Nanobody substitutions against a bacterial HPr family phosphocarrier protein

The starting design is a nanobody that lies across a largely helical face of a bacterial HPr family phosphocarrier protein, relying heavily on CDR3. All structures here are models, and all binding outcomes are predictions drawn from them, not measurements.

Target: MKAKGQFTIKNELGLHFRAAAMVVRTLADFRAKVSISNGSTVADARSVLDLMTLAAAPGTKVTVEAEGDDAREAVEALGALIDRNFAE

Starting nanobody: QVQLVESGGGLAKPGGSLRLSCVATGTLSGLTYMGWYRQAPGKDRELVAEIDPGGAANYADSVKGRFTISRDDAKNAVYLQMSDLKSEDTAVYYCNILSLSLERGREVVDDYWGQGTRVTVSS

Numbering is sequential along each chain and follows no antibody scheme. The binder's Tyr33, Glu50 and Leu98 rest against target Phe17, while its Tyr37, Asn96, Asp111 and Trp113 gather around target Arg18. Further along CDR3, Leu100 and Glu107 meet the target's Ser47 to Leu49 stretch, and Val109 lies against the helix bearing Arg25. Each mutant is made from, and compared with, the best design so far, called the incumbent.

Tyr33Ser replaces a CDR1 ring that leans on target Phe17. Binding is expected to increase, and the mutant becomes the incumbent. The pose shifts: Ser33 still touches Phe17 and now hydrogen-bonds to target Arg18, including through the backbone, while binder Tyr37 and Glu50 gain hydrogen bonds to target Arg18 and His16, respectively. The smaller side chain probably lets the arginine settle among polar partners.

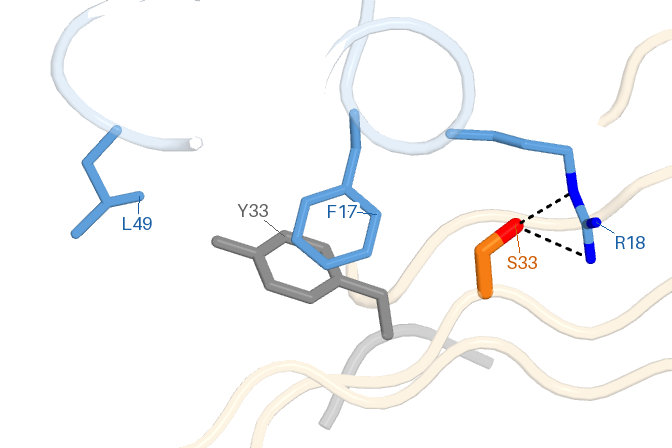
Tyr33Ser beside target Phe17, Arg18 and Leu49, with the old side chain gray, the new one orange and target residues blue. These views use one predicted model apiece and draw its polar contacts as dashes; the text follows the consensus of the predictions, so the two can differ.

Asp52Phe/Asn58Gln/Asn96Asp/Leu98Gln alters CDR2 residues that graze target His16 to Arg18 and touch Leu13, plus two CDR3 neighbors of Arg18. This mutant is predicted to bind far less tightly. Phe52 meets target His16 and Phe17, and Asp96 forms a salt bridge with Arg18, but Ser33 loses that arginine. The new charge pair apparently cannot compensate, though no single substitution can be blamed.

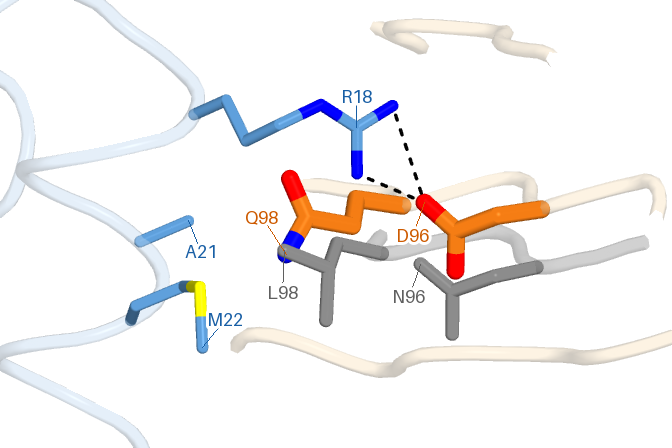
Leu98Gln and Asn96Asp near target Arg18, Ala21 and Met22.

Val109Thr puts a hydroxyl on a CDR3 residue lying against target Ala21, Val24 and Arg25. In predicted binding it is neither a gain nor a loss, so valine stays. Thr109 leaves the helix and only brushes target Val48, while binder Glu107 gains a hydrogen bond to the target Leu49 backbone, perhaps offsetting the loss.

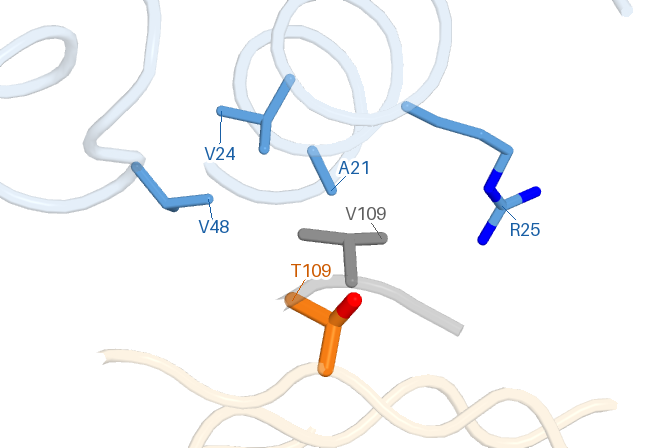
Val109Thr with target Ala21, Val24, Arg25 and Val48.

Ser33Tyr/Asp52Ser/Asn58Tyr/Asp111Leu changes the serine bonded to target Arg18, the CDR2 pair near His16 and Leu13, and an aspartate against Arg25. Of the two designs, the better predicted binder is the incumbent. Leu111 adds contact with target Met22, but Tyr33 touches only Phe17 and both CDR2 positions disengage. Either loss could contribute.

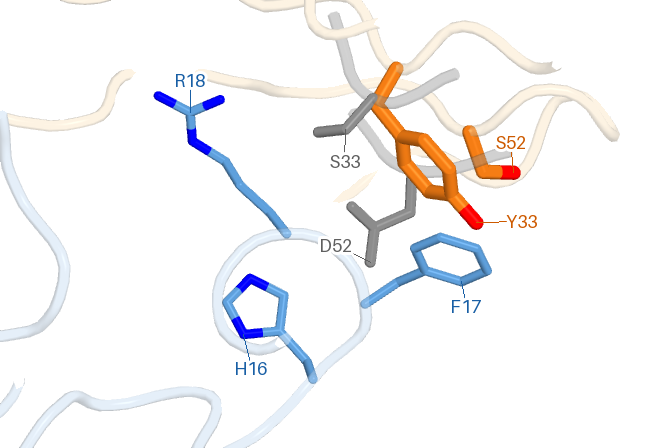
Ser33Tyr and Asp52Ser near target His16, Phe17 and Arg18.

Ser33Tyr/Asp111Gln revisits the positions touching target Phe17, Arg18 and Arg25. Following these substitutions, the binder is expected to hold less tightly. Gln111 hydrogen-bonds to Arg18, but position 33 no longer does, and binder Glu50 loses its salt bridge to it. The returning ring is the likelier cause.

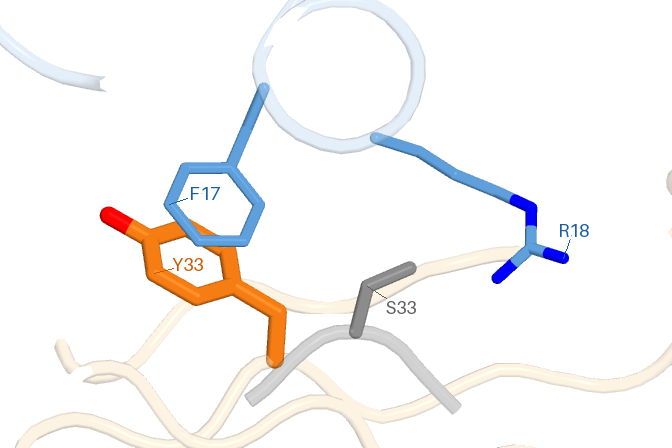
Ser33Tyr beside target Phe17 and Arg18.

Ser33Met offers a flexible, nonpolar side chain where serine touches target Phe17 and bonds to Arg18. Binding is expected to decrease. Met33 keeps only the Phe17 contact, as tyrosine did, which suggests that this position needs to be small and polar.

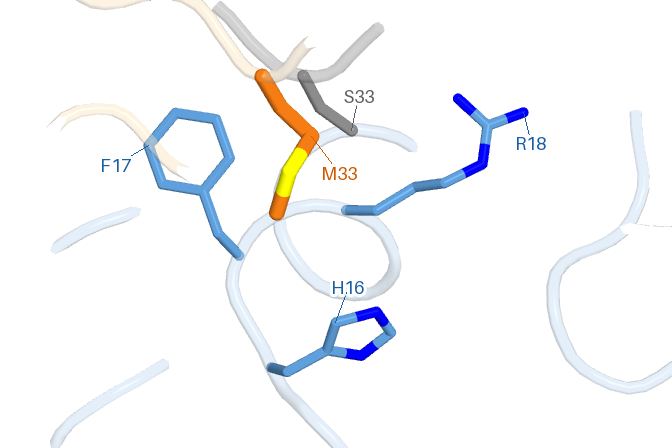
Ser33Met with target His16, Phe17 and Arg18.

Leu98Ile/Asp111Gln changes CDR3 residues resting on target Arg18 and Arg25. This mutant may well bind more tightly, according to the prediction, and becomes the incumbent. Both contacts persist, Gln111 hydrogen-bonds to target Glu88, and binder Glu107 reaches the target Leu49 backbone. A neutral amide plausibly suits Glu88 better than another acid would, although neither substitution is tested alone.

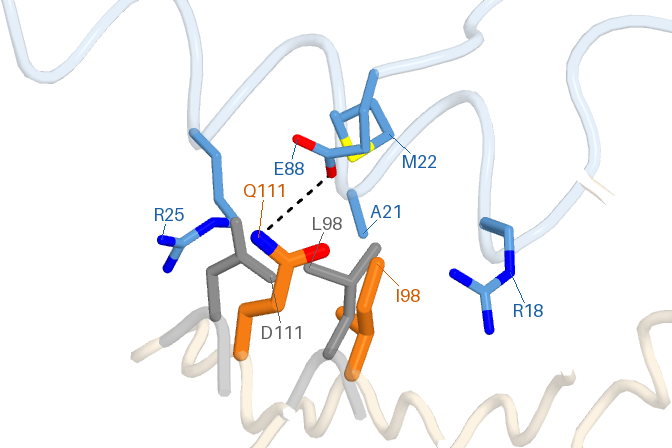
Leu98Ile and Asp111Gln among target Arg18, Ala21, Met22, Arg25 and Glu88.

Glu107Leu replaces a CDR3 glutamate that hydrogen-bonds to target Ser47 and the backbone of Val48 and Leu49. In predicted binding, it is a large step backward. Leu107 touches only target Val24, and CDR1 loses contacts too. Leucine cannot accept hydrogen bonds, so the loop probably loses an anchor.

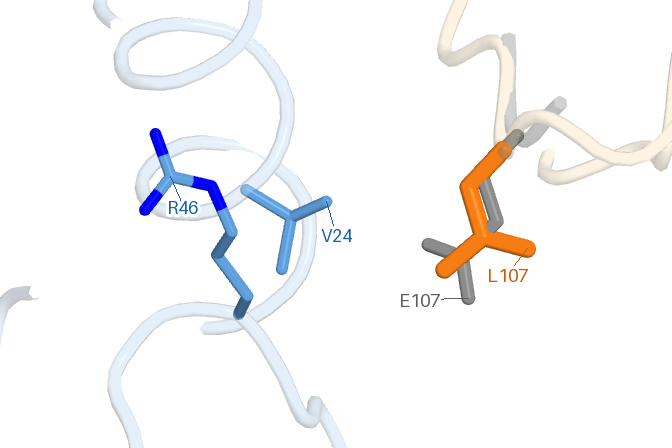
Glu107Leu with target Val24 and Arg46, the old binder laid onto the new pose.

Ser33Pro/Glu50Ile/Ile98Val/Leu100Asp alters three partners of target Arg18 and a leucine nestled against Phe17, Val48 and Leu49. The incumbent is by far the better predicted binder. The mutant has no reliable pose, so its contacts cannot be read. Removing polar partners from the arginine and putting charge into a nonpolar patch are both plausible causes.

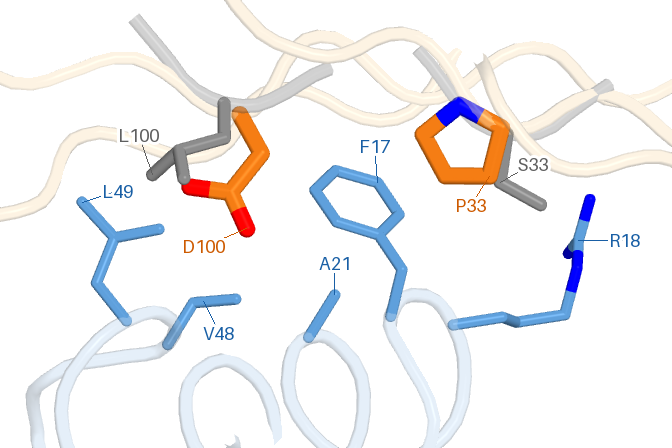
Leu100Asp and Ser33Pro laid onto the earlier design's pose, with target Phe17, Arg18, Ala21, Val48 and Leu49.

Ser33Tyr/Met34Ile/Ile98Pro/Val109Ile changes three residues touching target Arg18, Met34 only faintly, and the valine against Val24 and Arg25. The binder is then expected to hold much less tightly. The pose shifts, with Tyr33 meeting target His16, Phe17 and Met52, Pro98 meeting Phe17, and Ile109 meeting Ala21 and Val48. None of the four now engages Arg18, which may explain the drop.

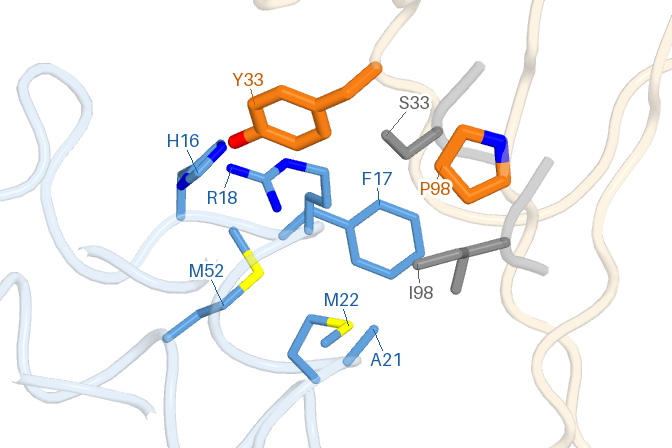
Ser33Tyr and Ile98Pro near target His16, Phe17, Arg18 and Met52.

Leu31Val/Thr32Ile/Ile98Tyr/Glu107Leu changes two CDR1 residues at target Phe17, the isoleucine on Arg18 and the glutamate at Ser47. Binding is expected to fall sharply. Ile32 takes over from position 31 on Phe17, and Tyr98 spreads across target Arg18, Met22 and Arg25, but Leu107 makes no lasting contact. Since Glu107Leu is costly by itself, it is the leading suspect.

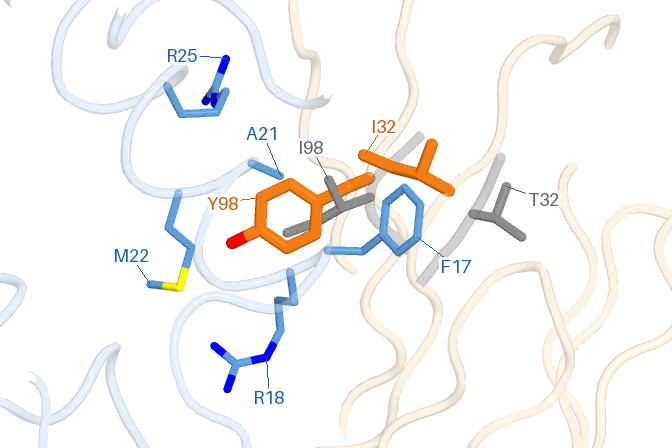
Ile98Tyr and Thr32Ile with target Phe17, Arg18, Met22 and Arg25.

Arg104Gly removes a CDR3 side chain that has no consistent contact with the target. Taken alone, it is predicted to bind about as tightly as the incumbent and is not kept. Glycine makes no contact either, so the interface probably has little at stake here.

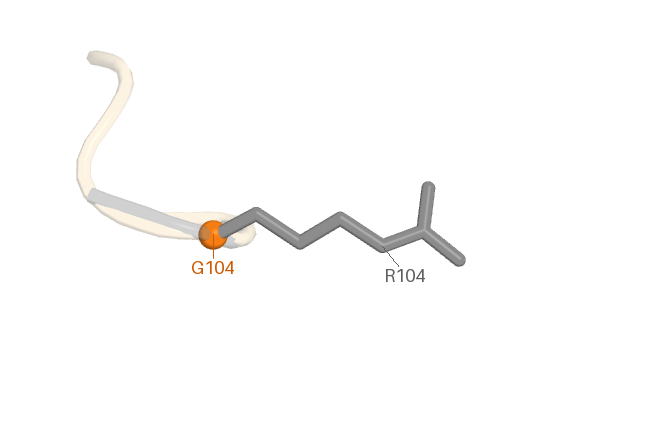
Arg104Gly, with no target residue close enough to draw.

Ser33Tyr/Asn58His/Ile98Leu/Gln111Asn alters residues touching target Phe17, Leu13, Arg18, Arg25 and Glu88. In predicted binding, it is a major setback. His58, Leu98 and Asn111 preserve their predecessors' contacts, whereas Tyr33 gives up Arg18, and binder Leu31 and Pro53 leave Phe17. This again points toward the tyrosine, without isolating it.

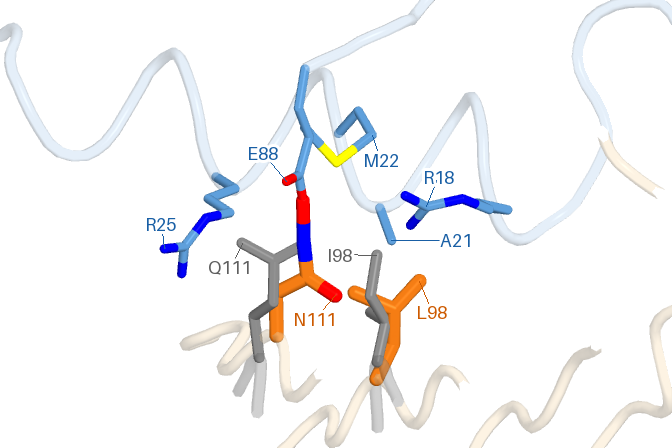
Gln111Asn and Ile98Leu near target Arg18, Arg25 and Glu88.

Ser99Arg adds charge at a CDR3 position that does not engage the target. Neither design is clearly the better predicted binder, so serine stays. Arg99 finds no steady partner, presumably because it faces away from the interface.

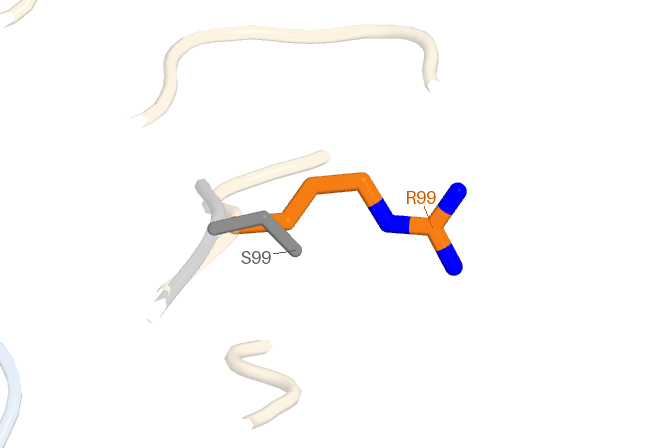
Ser99Arg, with no target residue near enough to show.

Met34Phe enlarges a CDR1 residue that only grazes target Arg18. The binder is expected to hold about as tightly as before, and methionine stays. Phe34 remains just as marginal, which suggests that the ring adds little binding surface.

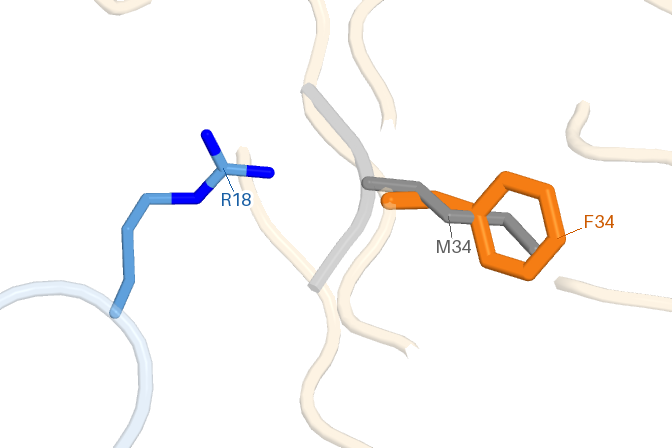
Met34Phe near target Arg18.

Leu31Met/Ile98Leu/Leu102Tyr/Arg104Gly changes residues on target Phe17 and Arg18, along with two disengaged CDR3 positions. Binding is expected to increase, and all four substitutions are kept. Met31 stays on Phe17, Leu98 adds target Met22, and Tyr102 skims Leu49. Binder Val109 regains target Ala21 and a backbone hydrogen bond to Arg25. Closer seating of CDR3 on the helix may be responsible, but only Arg104Gly has been isolated, and it made little difference.

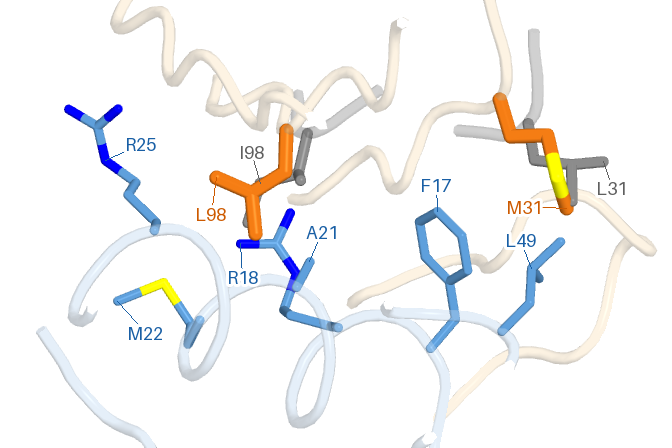
Ile98Leu and Leu31Met with target Phe17, Arg18, Met22 and Arg25.

This mutant is the best design overall, with a confidently modeled interface and far stronger predicted binding than the start, from which it differs by Leu31Met/Tyr33Ser/Leu102Tyr/Arg104Gly/Asp111Gln.

Final nanobody: QVQLVESGGGLAKPGGSLRLSCVATGTLSGMTSMGWYRQAPGKDRELVAEIDPGGAANYADSVKGRFTISRDDAKNAVYLQMSDLKSEDTAVYYCNILSLSYEGGREVVDQYWGQGTRVTVSS

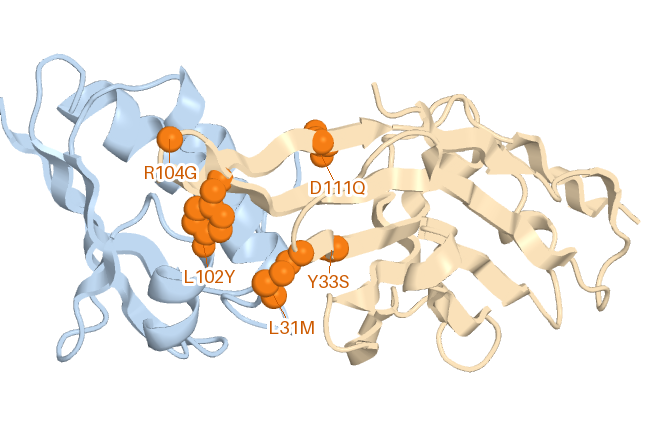
The whole final complex, target pale blue and binder pale orange, with side chains that differ from the start as orange spheres.

The predictions favor a binder that surrounds target Arg18 with polar partners: a small serine at 33, supported by Tyr37, Glu50 and Asn96. They also favor glutamate at 107, accepting hydrogen bonds from target Ser47 and the adjoining backbone. These two positions have the clearest single-substitution evidence. Around them, the preferred designs cover target Phe17, Met22 and Val48 with moderately sized nonpolar side chains at 31, 98 and 100, and place glutamine at 111 against Arg25, though that evidence comes from combined changes. Positions 34, 99, 104 and 109 tolerate the substitutions tried singly. The changes to avoid are bulk at 33, a nonpolar replacement at 107, and combinations that gain packing at the expense of the hydrogen bonds to Arg18.